# Fitting a minibinder to an Aha1-like domain

The surface our binder covers is made of several strands, their neighboring loops and two helical stretches. It is rich in methionine, whose side chain is flexible and oily, and in glycine, which leaves the backbone exposed. It belongs to an Activator of Hsp90 ATPase homologue 1/2-like C-terminal domain-containing protein from Alphaproteobacteria.

Here is the target sequence: MTDQPNWVRLQRTFDAPIEVIWNMWTDPDLFKQWYGPMGMRVPTAEMDVTVGGTRKINMVMKTPEREMSMWFIGVYKEVNAPHRLVYTESMCQPDGTLIPPQSMGMPEGSPDITEVIVVLSEADGKTQMTMVHVGVPVGTAGEGGWNQALDKLVELANSQR

And here is our starting minibinder, 63 residues long: MTEEEKRAYEDFRREVEELIRNAESVRDPSAAAEAFLRLVKKYPGVPDEVMQELFEEFWFRFR

Folding the sequences together gives this model.
Amino acid sequence: MTDQPNWVRLQRTFDAPIEVIWNMWTDPDLFKQWYGPMGMRVPTAEMDVTVGGTRKINMVMKTPEREMSMWFIGVYKEVNAPHRLVYTESMCQPDGTLIPPQSMGMPEGSPDITEVIVVLSEADGKTQMTMVHVGVPVGTAGEGGWNQALDKLVELANSQR
Amino acid sequence: MTEEEKRAYEDFRREVEELIRNAESVRDPSAAAEAFLRLVKKYPGVPDEVMQELFEEFWFRFR
Repeated sequence: MTDQPNWVRLQRTFDAPIEVIWNMWTDPDLFKQWYGPMGMRVPTAEMDVTVGGTRKINMVMKTPEREMSMWFIGVYKEVNAPHRLVYTESMCQPDGTLIPPQSMGMPEGSPDITEVIVVLSEADGKTQMTMVHVGVPVGTAGEGGWNQALDKLVELANSQR
Repeated sequence: MTEEEKRAYEDFRREVEELIRNAESVRDPSAAAEAFLRLVKKYPGVPDEVMQELFEEFWFRFR
């Protein structure tokens, strides 16, 4: 068997300078405003945007009676401002301890580390972005969640002009 | 857990499994999140710690 799933690969064009889009990905106060699918909020984003720096993100869903949350941890692998950002992402406990996929019922050998690759280019005052999430297959809810988040990013970036 | 809590947990877990199966075919995470919220509200007797675990499982498997 030689087939592998195609990973999520999404593209957007922004009517905004490249530095604006770069800051949306690298400034935690901006990142928190667009990241995540609809219905989730990001109250905490700790982001040391340097090679080897740690990122730690909290996403929450609330009802009047309950708050449910997820934590993600990762490491910045490449930070080539304003063109290329690469970081890892893994689900973790609030203290940063990784949650193995097998503890959630996934088969042995399932990857517990995924990778996000963001590439930006600028022409004529517009920014083109390609985002790849290695480890998240196309056609899944993960792709849908990214599309919702990136639509919010487009709206946020356009509001900054 | 009390007998009532166990029953609520089993019913809730069954509905979460069904939701996961349906959400994979629909590919709409906002609809899935809304459906999960309705289940959370339907089962107020499920303890918070258990609910948190099921939320993590749902999101992980749905993602």

Every structure and outcome we discuss is a computed view of the interface, with no laboratory measurement behind it. Each design is made from the best one so far, the working design, and compared with it.

## Helix 3 and the patch around target M104

We begin with E57K, in binder helix 3. The starting design has no reliable placement on the target, so we cannot say what the glutamate touches. The substitution is predicted to improve binding, and we keep it. The lysine rests against target M104. Its long hydrocarbon stem may suit methionine, though the charge reversal could also matter.

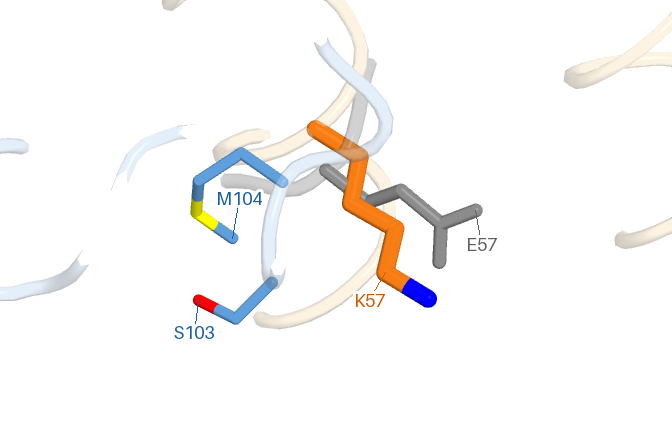
E57K beside target S103 and M104, with the old side chain in gray, the new one in orange and target residues in blue. Only one of the repeated predictions is pictured each time, with dashes for its possible hydrogen bonds; the text follows the consensus of the predictions, so the two can differ.

Next come R27S, S30G and E56L. In the binder's first loop, R27 lies on target G139 and forms a salt bridge with target E143. S30, in helix 2, hydrogen-bonds to target Q148, and E56, in helix 3, lies against target M91 and M104. The calculation favors this set, and it carries forward. Positions 27 and 30 now only graze the target, while L56 meets target M70 and M104. Removing a charge from among methionines plausibly helps, but we cannot separate the three effects.

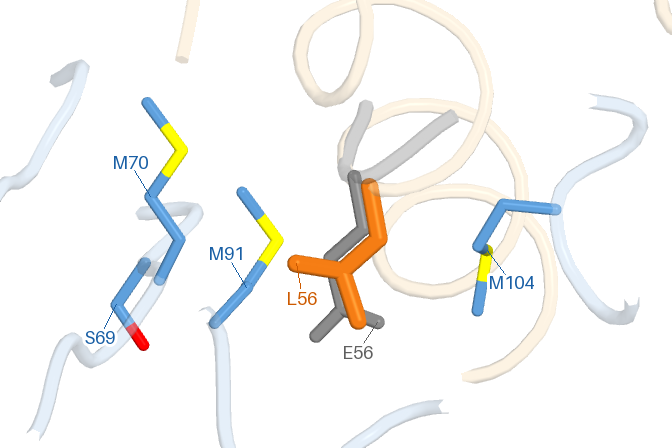
E56L with target S69, M70, M91 and M104.

Now take V26N, A33I and F60A. Loop residue V26 brushes target A141, A33 in helix 2 brushes target M38 and M61, and F60 in helix 3 spreads across target M91, I99, P101, M104 and M106. The combination is predicted to be neutral, so the working design stands. N26 has no stable partner, I33 makes only light contact, and A60 retains target M104 and M106. The broad footprint of the ring may be dispensable, unless the other substitutions offset its loss.

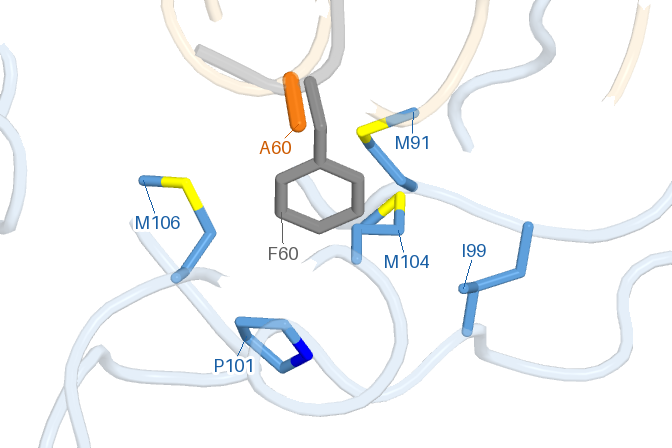
F60A with target M91, I99, P101, M104 and M106.

## The strand methionines and the rim around target A141

M51Q, F55L and W59D all fall in helix 3. M51 contacts target R66 and M68; F55 covers target M40, M61, M68, S69 and M70; and W59 shares target M40, M61 and M70. This design scores far below the working design, and the binder can no longer be placed with confidence. Stripping away both aromatic side chains while facing methionines with polar ones probably dismantles the hydrophobic center.

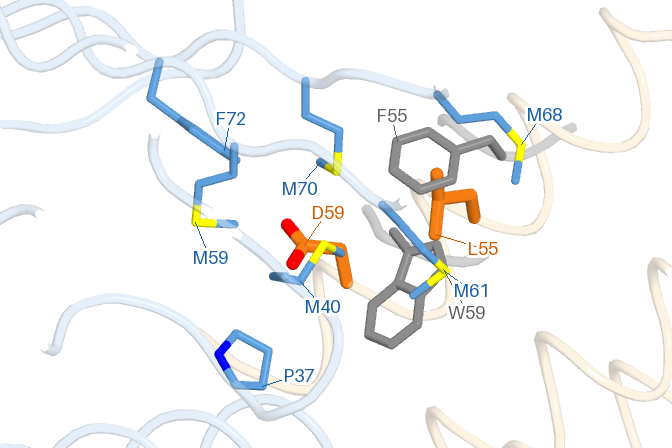
F55L and W59D among target residues including M40, M61, M68 and M70.

P29A changes a proline early in helix 2 that sits against target P37, G144, G145 and Q148. It is predicted to be harmless, but brings no gain and is not adopted. Alanine skims much the same surface, suggesting that close packing here is optional.

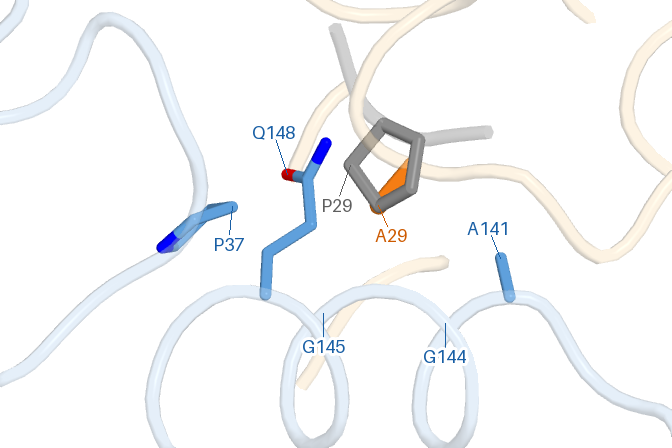
P29A with target P37, A141, G144, G145 and Q148.

We now combine A23G, M51L, W59M and F60A. A23, in helix 1, has no lasting target contact. M51 and W59 lie on the target's strand methionines, and F60 on the patch around target M104. This design scores above the working design and replaces it. G23 makes no steady contact either, L51 keeps target R66 and M68, binder M59 keeps target M40 and M70, and A60 touches target M104 and M106. Elsewhere, binder V26 gains target T140. Positions 51 and 59 stay hydrophobic this time, which may explain why they tolerate change, although the source of the gain is unclear.

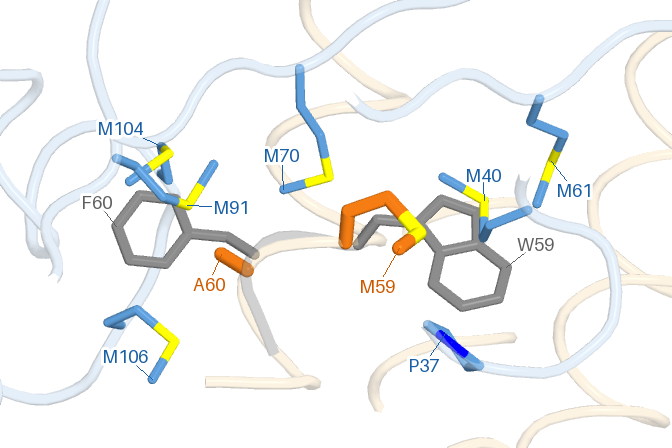
F60A and W59M with target P37, M40, M61, M70, M91, M104 and M106.

V26N now appears alone, replacing the loop valine that leans on target T140. The result is about level, and we keep the valine. Asparagine finds no steady partner, so that side-chain contact seems to contribute little.

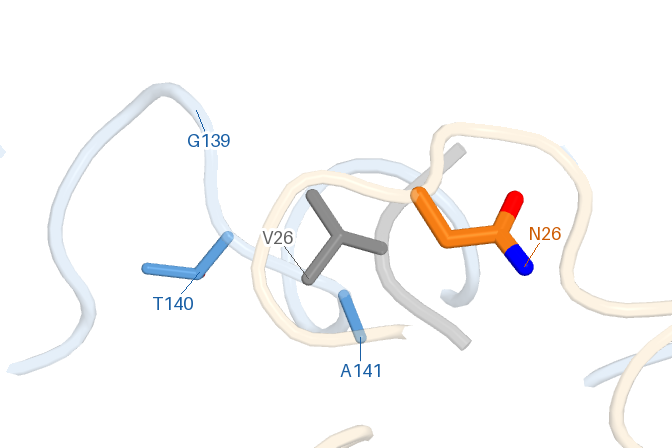
V26N beside target G139, T140 and A141.

Consider V46F, F55N and K57M. V46, in the loop before helix 3, hydrogen-bonds through its backbone to target R66. F55 covers the target's strand methionines, and K57 touches target M104. Together the substitutions are predicted to impair binding, and we drop them. F46 loses hold of the target, and M57 only grazes target M104. N55 hydrogen-bonds to the backbone of target S69 but packs only against target M68. That polar bond may be poor compensation for the lost ring, though the other changes could share the blame.

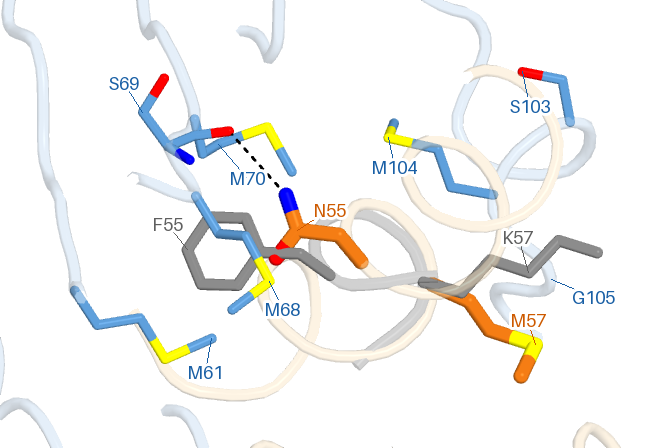
F55N and K57M with target M61, M68, S69, M70, S103, M104 and G105.

## Helix 2, the loops and the binder's tail

Our next design carries A33I, R38K and R61L. In helix 2, A33 lightly touches target M38 and M61, while R38 has no regular partner. In helix 3, R61 lies on target M106 and shares a backbone hydrogen bond with target G142. The set is predicted to be beneficial, and all three stay. I33 now sits on target P37, K38 remains unengaged, and L61 merely brushes target A141 and G142. Isoleucine may fill space that alanine leaves open, but it also appeared in a neutral combination, so the credit is uncertain.

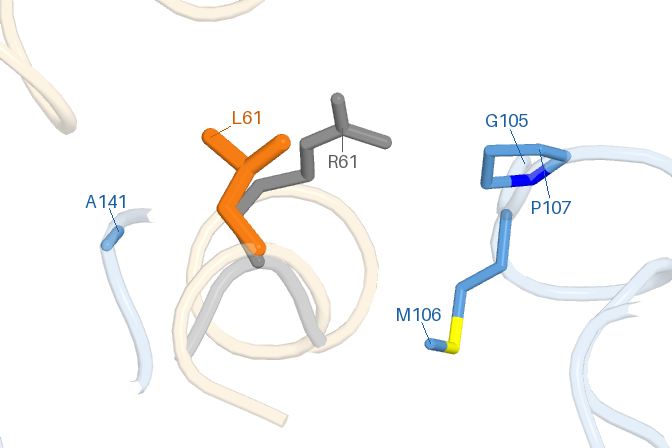
R61L with target G105, M106, P107 and A141.

V40M lengthens a helix 2 residue that contacts target R66 and M68. The calculation disfavors it, so valine stays. The new methionine holds only target M68, while binder F36 loses target M68 and binder K41 loses target T63. The longer chain may push its neighbors out of place.

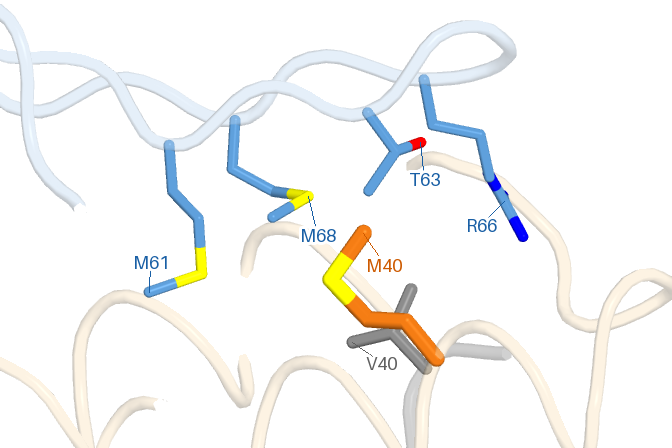
Binder V40M with target M61, T63, R66 and M68.

F62V, at the end of helix 3, replaces a ring resting on target A141. It is predicted to be strongly deleterious and is set aside. Valine still touches target A141 and makes a backbone hydrogen bond with target G142, but binder R63 loses target M91 and binder V40 loses target R66. Perhaps the ring braces this end of the binder; its own contacts do not explain so large a drop.

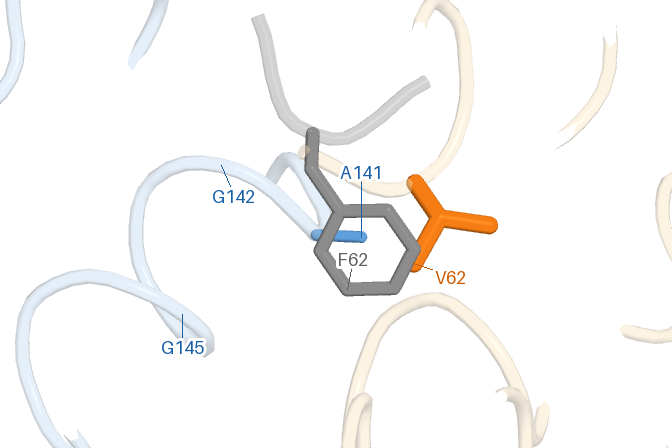
F62V with target A141, G142 and G145.

V46W alters only the loop residue whose backbone bonds to target R66. This design scores far below the working design, which stands. The backbone bond survives, yet binder V40 separates from target R66 and binder R63 from target F72. A bulky ring may distort the loop and shift the binder, which would also fit the earlier design containing V46F.

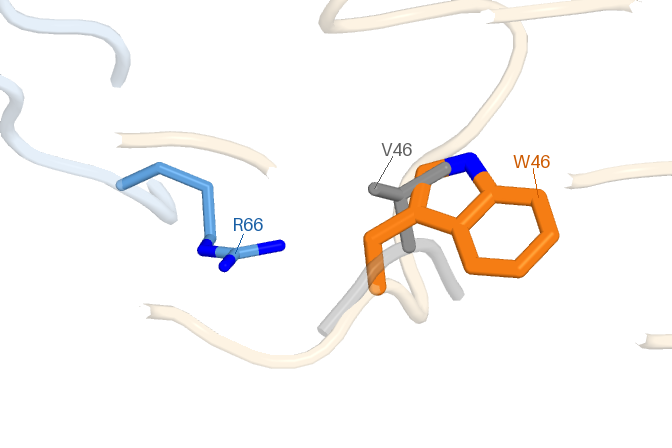
V46W beside target R66.

Now we have V26M, L51K and R63T. V26 touches target T140, and L51 touches target R66 and M68. The terminal R63 lies against target F72 and M91 and forms a salt bridge with target E89. The trio is predicted to be very harmful, and we discard it. M26 and K51 make only glancing contacts, while T63 keeps the packing without the salt bridge. Losing that charge pair and placing lysine near target R66 are both plausible costs.

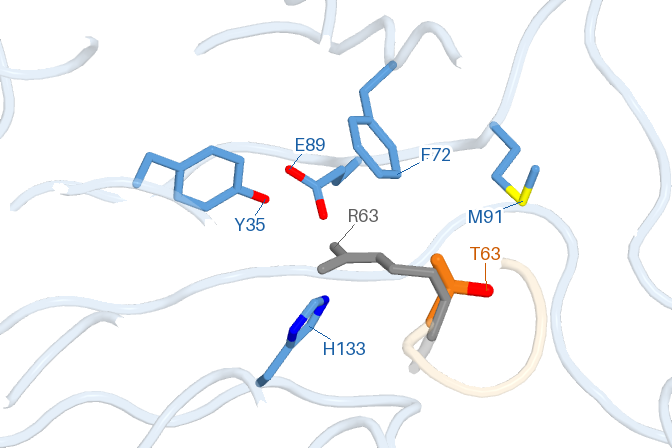
R63T with target Y35, F72, E89, M91 and H133.

Then come S25G, P29A and L39R. Loop residue S25 grazes target A141; in helix 2, P29 sits on target G144 and L39 has no persistent contact. The calculation favors this design, and we adopt it. G25 brushes target G139, A29 keeps target G144, and R39 stays unengaged. Nearby, binder V26 gives up packing on target T140 and gains backbone hydrogen bonds with target G139 and A141, while binder S27 settles on target G139. Glycine may let the loop bend into this arrangement, though it is never tested alone.

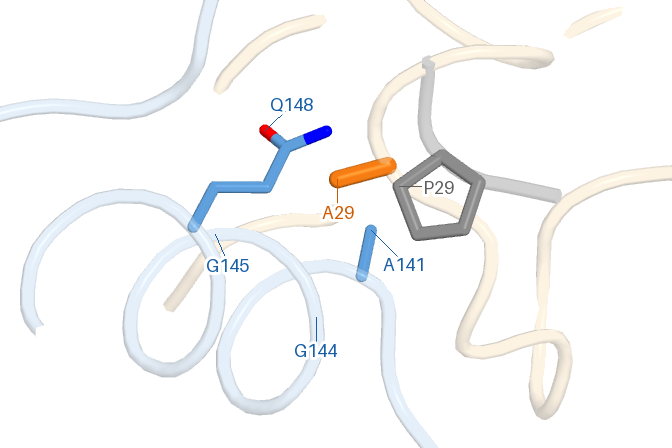
P29A beside target A141, G144, G145 and Q148.

## The middle of helix 3

F55I, L56M and A60T change the ring over the target's strand methionines, the leucine on target M70 and the alanine on target M106. The design scores below the working design and is not kept. M56 and T60 both touch more of the target, but I55 misses target M40 and S69. Wider contact nearby apparently fails to make up for what is lost, and beta-branched isoleucine and threonine may also strain the helix.

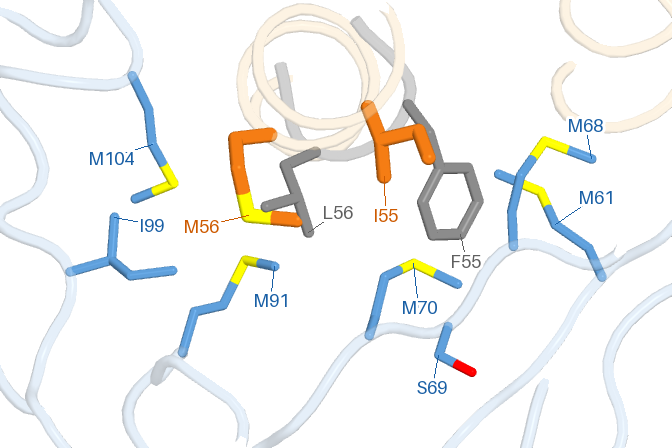
F55I and L56M with target M61, M68, S69, M70, M91, I99 and M104.

Take A29T, Q52R and F55W. A29 rests on target G144, Q52 in helix 3 hydrogen-bonds to the backbone of target S69, and F55 spans the target's strand methionines. The combination is predicted to impair binding, so the working design holds. T29 adds hydrogen bonds to the backbone of target A141 and G145, and R52 has no stable partner. W55 bonds to the backbone of target S69 but loses target M70. Tryptophan may fit less well than phenylalanine, though either companion substitution could be responsible.

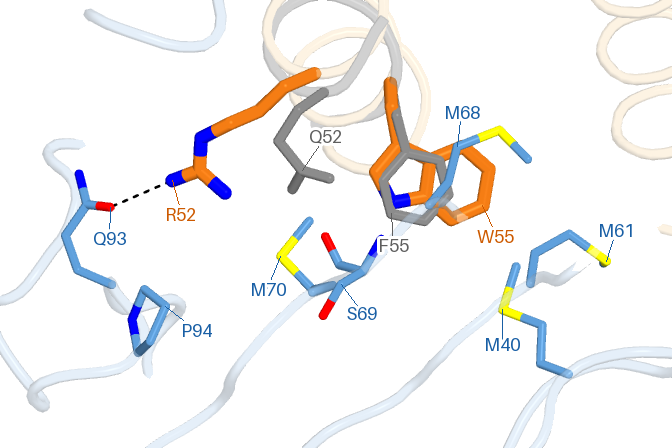
F55W and Q52R with target M40, M61, M68, S69, M70, Q93 and P94.

## The whole interface

The best design overall is the one that added S25G, P29A and L39R. It scores far above the start, and its predicted interface is confident.

Its sequence is: MTEEEKRAYEDFRREVEELIRNGEGVSDAGAAIEAFLKRVKKYPGVPDEVLQELFLKFMALFR

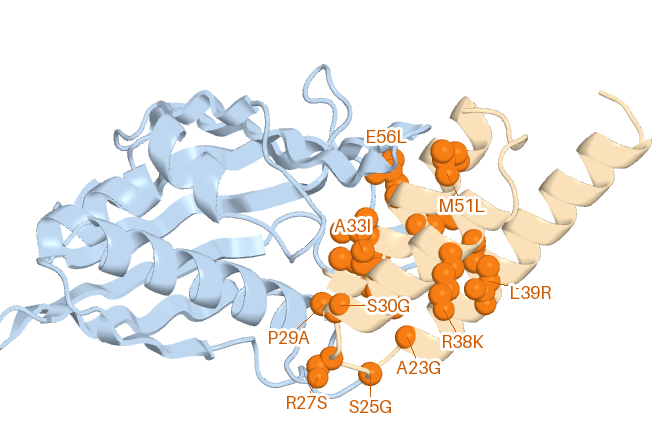
The final complex, with the target in pale blue, the binder in pale orange and side chains that differ from the start as orange spheres.

So what does this target want? The predictions favor a hydrophobic face on helix 3, with binder F55 over target M40, M61, M68 and M70, flanked by binder L51, L56 and M59. Helix 2 supports that face through I33, F36 and L37. Binder K57 meets target M104, and alanine suffices at binder position 60, against target M106.

Around this center, the favored design makes polar contacts. The backbone of binder V26 pairs with target G139 and A141, and binder Q52 bonds to the backbone of target S69. Target R66 is held by binder D48 and the backbones of binder P44 and V46, while binder R63 forms a salt bridge with target E89.

Single substitutions give the clearest warnings: the predictions favor keeping the ring at binder position 62 and compact valines at 40 and 46. With less certainty, because the changes came in groups, they argue against replacing binder F55 or R63, and against polar or charged side chains at binder positions 51 and 59.